A helix leucine, touched by several binder side chains at once, marks this site on a polymerase nucleotidyl transferase domain-containing protein from Pseudomonadota. The binder is a 112-residue nanobody. All structures and binding outcomes here come from computation, and none is measured.

Target: MRAEQSIWFAAFRSELEAWAFRSPLVNGLLIVGSYGRGVPRPDSDIDVMIISQRPEELLTRNDWLELFGHPERIMQETWGVVQSLRVQYLRGPEVEFTVGSPQWVALPLDDGTRKVLQGGALLIYDGLGGAVLKALTASQVSPA

Starting nanobody: EVQLVESGGGLVQAGGSLRLSCVASGITYANAVRAWYRQPPGNERDWVATIYYDLTLYADSVKGRFTVSRDNAKNTLYLQMNSLEPEDTATYYCWDFNNQIWGQGTLVTVSS

Predicted complex (target, then binder):
């Protein structure tokens, strides 16, 4: 990871943690993908999974995106039962914020959820009494 | 880069206690999700316990007897095992959910 990339990510992670703790709209938050595994390439996007009991409120209020930098471009996409905001930050990386309801982490795990969590994740916040932690634990396949 | 090293295993009588340690080295997050697994002889690895900050989860078979904890200053994960039974005999492994790595394991043998 390049020095600029590492500095940007450290500040981003810190702001995510603070936001997740104070915002009633954030009920769980993980960084997934290559950043979640701790092995990003220089051109890697940051993949963020947000669990919210009110996902539409997050998706329609874009003010929280500005907590992390200046958005140059925002694109909304739908992925089955979840939606994402893909944000290009000025002098920063592209970040994909995927937002889903607590059903995304409900047991038994959906195959899509299991695949994402099995790939490695950095748990930032669990505001569901351990439900996110339990989903993360359940996603692991016993090693051979 | 990141390594996990378990220690503290050994031979213990049924009803006894043992404390396992897992020291992490390399670039790690202080509050990364960590877990203990165990592999009984001739069997698959089974989940034992998971910890994140002060949140803990336990397999039903160990609940009330085992306690997972961590010391972030030492980058060390612990498993306190009390009221040990012969069925607890296994190689115990720690797991780092973020880096997706295992330690080498530490053998616990519980004799009747």
């Amino acid at each position: 990871m390049r020095a600029e990339q590492s500095i940007w990510f450290a500040a981003f992670r810190s702001e995510l943690e603070a936001w997740a703790f104070r915002s009633p709209l954030v009920n769980g938050l993980l960084i997934v993908g290559s950043y979640g595994r701790g092995v990003p390439r220089p051109d890697s996007d940051i993949d963020v999974m947000i669990i919210s009991q009110r996902p539409e409120e997050l998706l329609t209020r874009n003010d929280w995106l500005e907590l992390f930098g200046h958005p140059e471009r925002i694109m909304q996409e739908t992925w089955g039962v979840v939606q994402s905001l893909r944000v290009q930050y000025l002098r920063g990386p592209e970040v994909e914020f995927t937002v889903g309801s607590p059903q995304w982490v409900a047991l038994p795990l959906d195959d899509g959820t299991r695949k994402v969590l099995q790939g490695g994740a950095l748990l930032i916040y669990d505001g569901l009494g351990g439900a996110v932690l339990k989903a993360l634990t359940a996603s692991q396949v016993s090693p051979a | 880069e990141v390594q996990l090293v378990e220690s503290g295993g050994g031979l213990v009588q049924a009803g006894g206690s043992l404390r396992l340690s897992c020291v992490a080295s390399g670039i790690t997050y202080a509050n990364a999700v960590r877990a203990w697994y165990r592999q009984p002889p001739g069997n698959e690895r089974d989940w034992v316990a998971t910890i994140y900050y002060d949140l803990t989860l336990y397999a039903d078979s160990v609940k009330g007897r085992f306690t997972v904890s961590r010391d972030n200053a030492k980058n060390t994960l612990y498993l306190q095992m009390n009221s040990l039974e012969p069925e607890d005999t296994a190689t115990y492994y720690c797991w780092d959910f973020n880096n997706q790595i295992w330690g080498q394991g530490t053998l616990v043998t519980v004799s009747s």

Numbering is sequential along each chain, without an antibody scheme. The leucine is target L133, and the site also takes in the target's strand from L122 to D126 and nearby helices and loops. Each candidate mutates the working design, the best so far, and is compared with it.

Introduced into the starting design, L57F produces a large loss in predicted binding. L57, in CDR2, lies against target L133 and K134. With phenylalanine the nanobody has no reliable placement, perhaps because a rigid ring fits poorly against this helix.

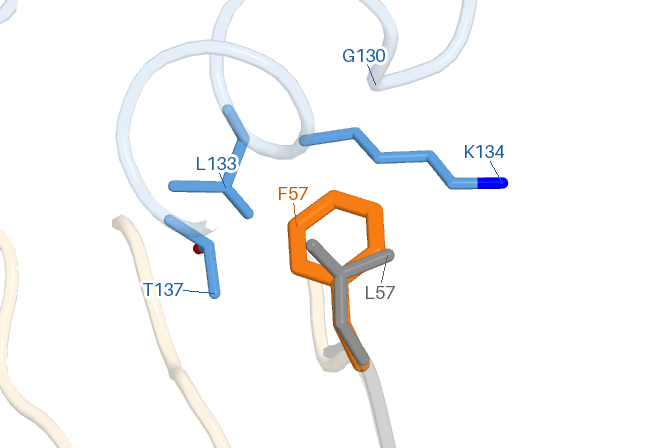
L57F overlaid on the starting pose near target L133 and K134, with the old side chain gray, the new one orange and target residues blue. These views use one predicted model apiece and draw its polar contacts as dashes; the discussion ignores those that don't recur across predictions.

The V33F candidate is predicted to be strongly detrimental. V33, in CDR1, sits against three target leucines, L123, L133 and L136, and the mutant cannot be placed with confidence. Both side chains are hydrophobic, so the likely problem is bulk.

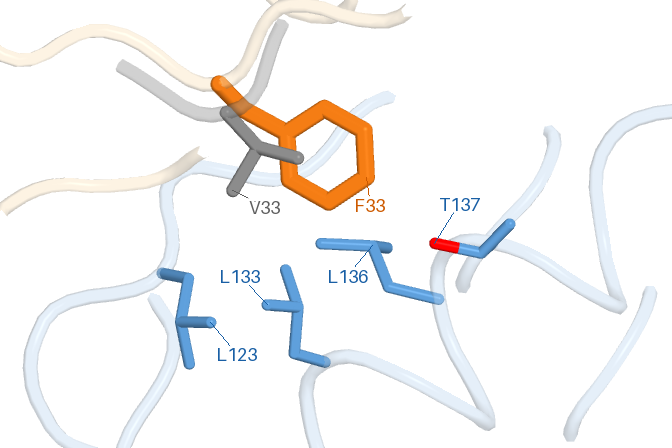
V33F beside target L123, L133 and L136.

L55N probably impairs binding, by the prediction. L55, in CDR2, rests on target D126. Asparagine could in principle hydrogen-bond to an aspartate, but the modelled complex becomes uncertain and offers no contacts to explain the result.

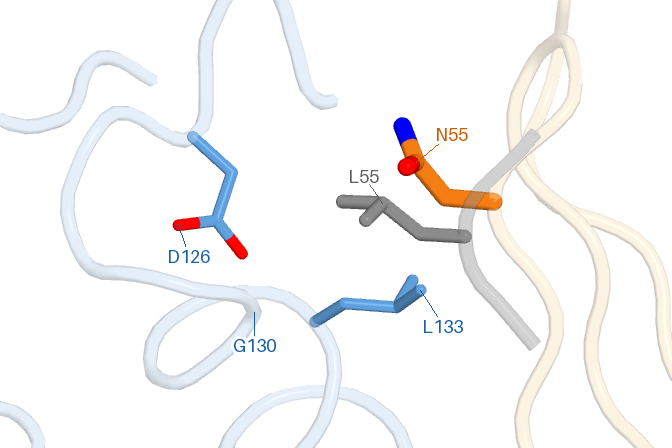
L55N near target D126, G130 and L133.

Made in the starting design, L57N causes a large drop in predicted binding. No dependable pose remains, and a polar amide is presumably a poor cover for target L133 and the hydrocarbon stem of K134. Together with L57F, this suggests that both shape and hydrophobicity matter here.

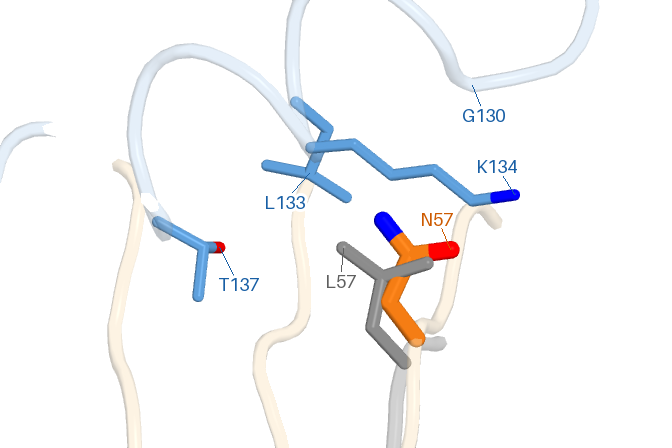
L57N near target L133 and K134.

For Y29W, the computed verdict is inconsequential. In CDR1, tryptophan lies against target R13 and L122 just as tyrosine does. Either ring offers a broad face to an arginine and a leucine, and the extra size appears to add nothing. The working design keeps Y29.

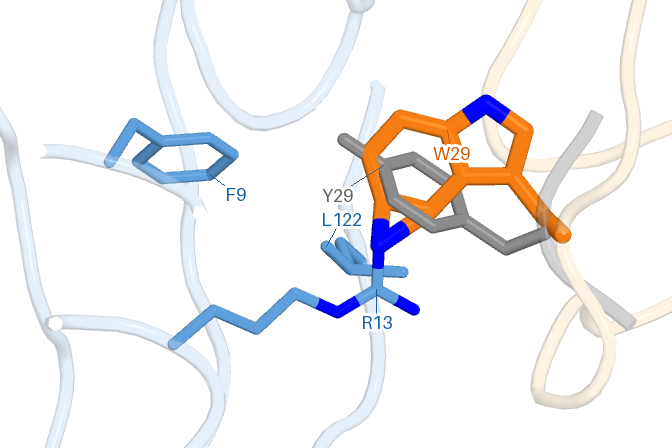
Y29W with target F9, R13 and L122.

Q100R is expected to improve binding. Q100, in CDR3, touches only target G120. Arginine reaches target R37 and G119 as well and hydrogen-bonds to the backbone of Q118. Its length and hydrogen-bond donors seem to suit this glycine-rich stretch, where backbone is accessible. Q100R joins the working design.

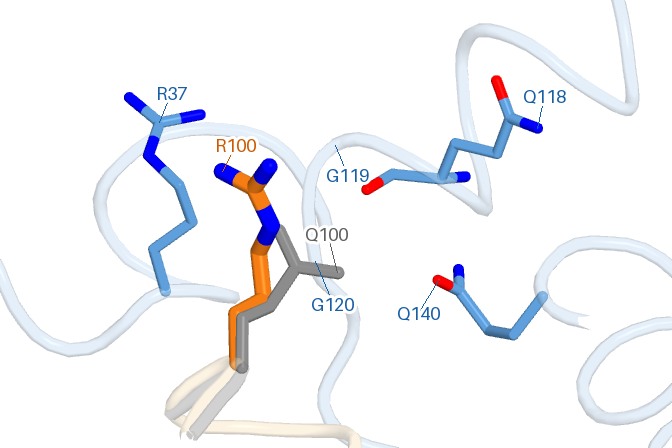
Q100R with target R37, Q118, G119 and G120.

Added to this new working design, L55I lowers predicted binding. Leucine here only grazes target G130 and L133, whereas isoleucine settles against L133, and binder N31 gains a hydrogen bond to target R13. These apparent gains do not explain the loss. L55 stays.

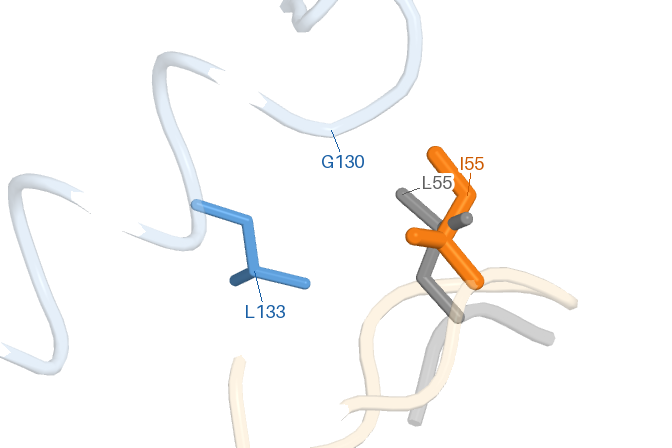
L55I beside target G130 and L133.

The Y29H candidate comes out as detrimental in the prediction. Histidine stays against target R13 and hydrogen-bonds to it, as binder N31 now does too, but the contact with target L122 is gone. Since tryptophan keeps that contact and holds level, covering the leucine may matter more than bonding to the arginine.

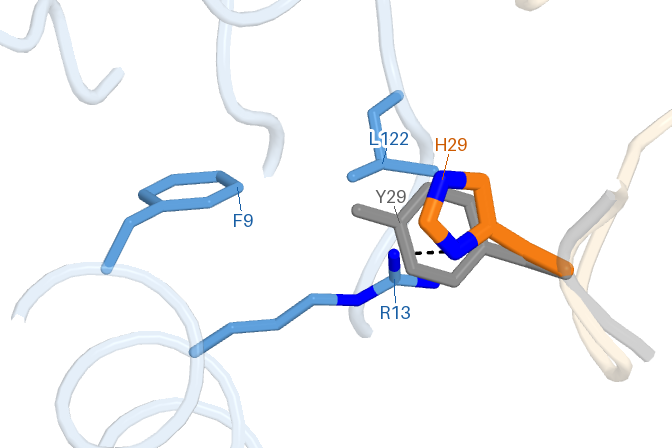
Y29H with target R13 and L122.

Y29L with Y52V is expected to impair binding severely. Y29 covers target R13 and L122, while Y52, in CDR2, lies on target L123 and L133 and hydrogen-bonds to the I124 backbone. With both rings removed there is no trustworthy pose, and neither mutation can be singled out.

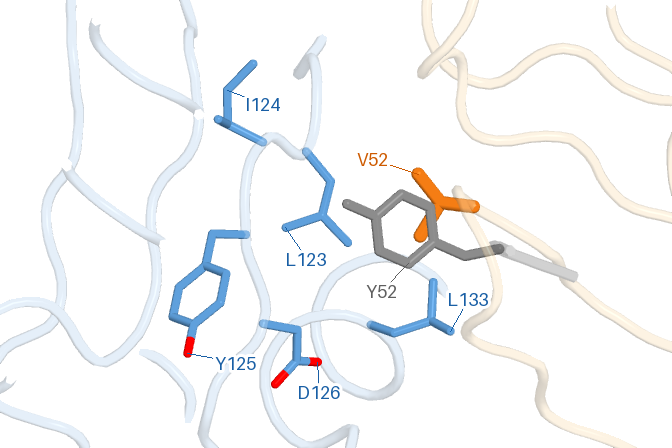
Y52V, one of the two mutations, near target L123, I124 and L133.

Introduced into the working design, Y52F produces a large gain in predicted binding. Dropping the hydroxyl gives up the hydrogen bond to the target I124 backbone, but the ring now contacts target I124, Y125 and D126 in addition to L123 and L133. A fully nonpolar ring probably seats more closely between strand and helix. Y52F is carried forward alongside Q100R.

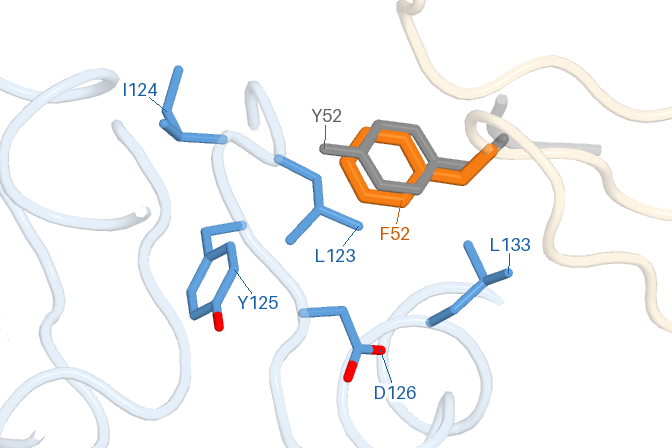
Y52F with target L123, I124, Y125, D126 and L133.

The computed verdict on T50I with L55G is strongly detrimental. T50, in CDR2, touches target L133 and hydrogen-bonds to T137, a bond that an isoleucine side chain cannot make. Glycine removes the side chain resting on target D126 and may loosen the loop. The pose becomes uncertain, and either mutation or both could be responsible.

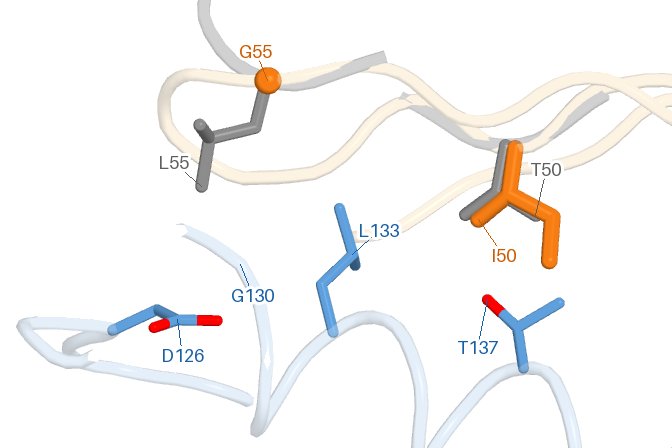
T50I and L55G overlaid on the working design's pose, near target D126, L133 and T137.

F52H probably weakens binding greatly, according to the model. Histidine keeps target L123 and L133 and hydrogen-bonds to the L123 backbone, but loses phenylalanine's contacts with I124, Y125 and D126. A backbone hydrogen bond between binder N98 and target A121 also disappears. As with tyrosine, a polar bond here seems a poor substitute for broad nonpolar contact.

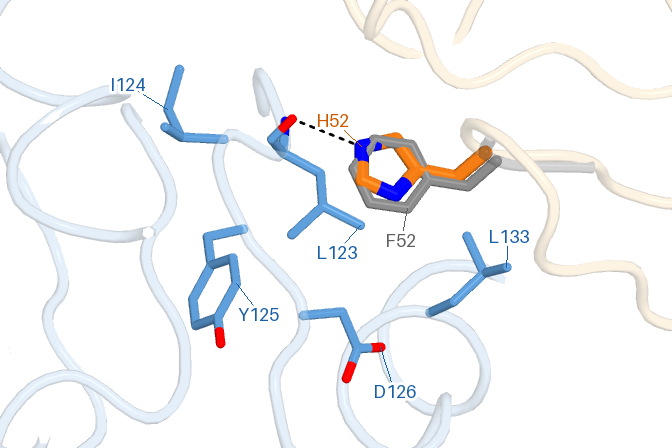
F52H with the target strand from L123 to D126 and with L133.

Placed in the working design, R100I reduces predicted binding. Isoleucine touches only target G120, giving up arginine's contact with G119 and its hydrogen bond to the Q118 backbone. The bond from binder N98 to target A121 is lost here too. This supports the idea that position 100 needs reach and a donor group, and R100 stays.

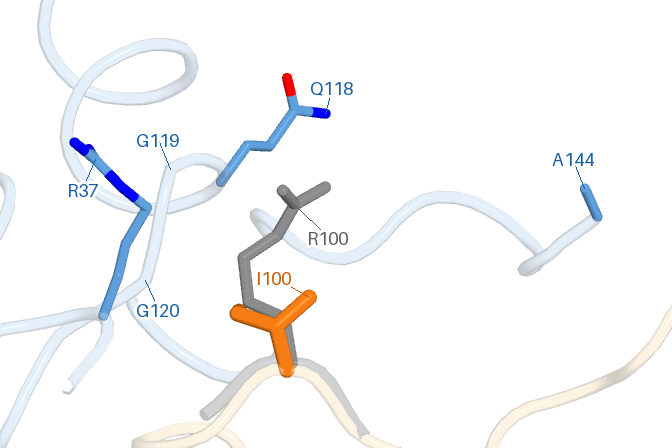
R100I near target Q118, G119 and G120.

The candidate combining Y53R and N98S is predicted to be beneficial. In CDR2, Y53 hydrogen-bonds to target E17, whereas arginine forms a salt bridge with it, lies against target F21 and bonds to the I124 backbone. In CDR3, serine keeps asparagine's contact with target L122 and its hydrogen bonds to the G36 and A121 backbone. Binder N99 also gains a bond to the target R37 backbone. The charge pair is a plausible contributor, but neither mutation is tested alone. Both enter the working design.

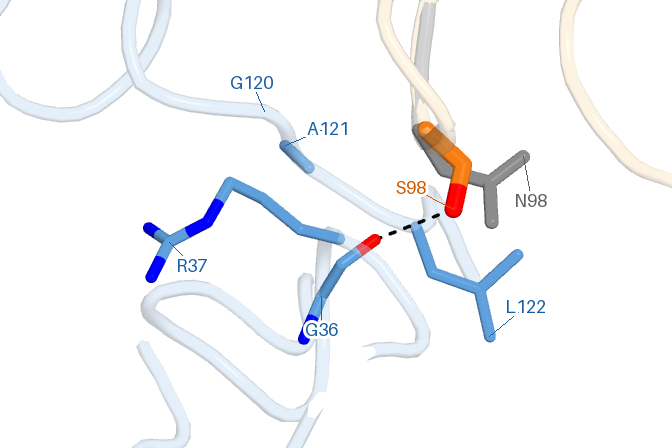
N98S, one of the two mutations, with target G36, R37, A121 and L122.

F52I with W95N is expected to impair binding severely. Isoleucine replaces the ring spanning the target strand and L133, and asparagine replaces the CDR3 tryptophan that lies against target Q140. No reliable complex emerges. Losing either aromatic surface could account for this, so the working design keeps both.

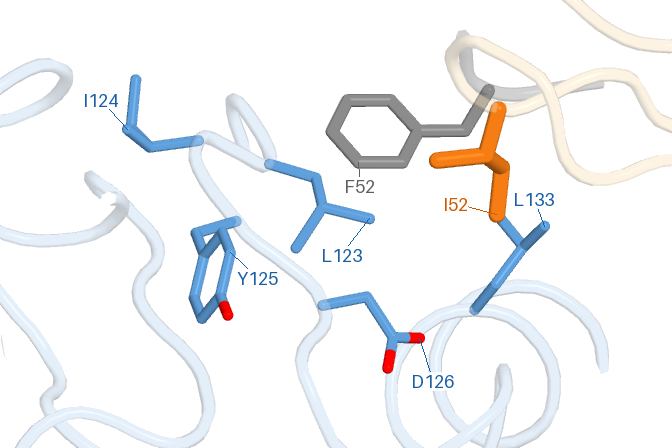
F52I, one of the two mutations, overlaid on the working design's pose near target L123 to D126 and L133.

The best design overall carries Y52F, Y53R, N98S and Q100R. Its predicted binding is far better than that of the start, and its interface is modelled with confidence.

Final nanobody: EVQLVESGGGLVQAGGSLRLSCVASGITYANAVRAWYRQPPGNERDWVATIFRDLTLYADSVKGRFTVSRDNAKNTLYLQMNSLEPEDTATYYCWDFSNRIWGQGTLVTVSS

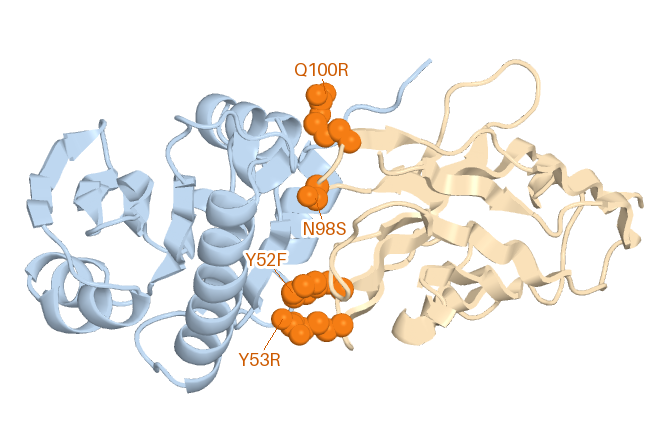
The final complex, with the target pale blue, the binder pale orange and the side chains that differ from the start as orange spheres.

The predictions favor a closely fitted hydrophobic center over target L123, L133 and L136. Binder position 52 does best with phenylalanine, ahead of the more polar tyrosine and histidine. Around it, the favored residues are a small valine at 33 and leucines at 55 and 57. Position 29 suits a large aromatic, tyrosine or tryptophan, that covers both target R13 and L122. Binder T50, W95 and F97 meet the target from L133 to Q140, though none is varied alone.

Around that center, the predictions favor polar side chains with reach. Arginine at binder position 100 bonds to the target Q118 backbone. Arginine at 53 pairs with target E17 and serine at 98 accompanies CDR3's bonds to the target backbone, with these two supported only as a pair. The changes to avoid are phenylalanine at 33 or 57, asparagine at 55 or 57, isoleucine at 55 or 100, and histidine at 29 or 52, where a hydrogen bond comes at the expense of nonpolar contact.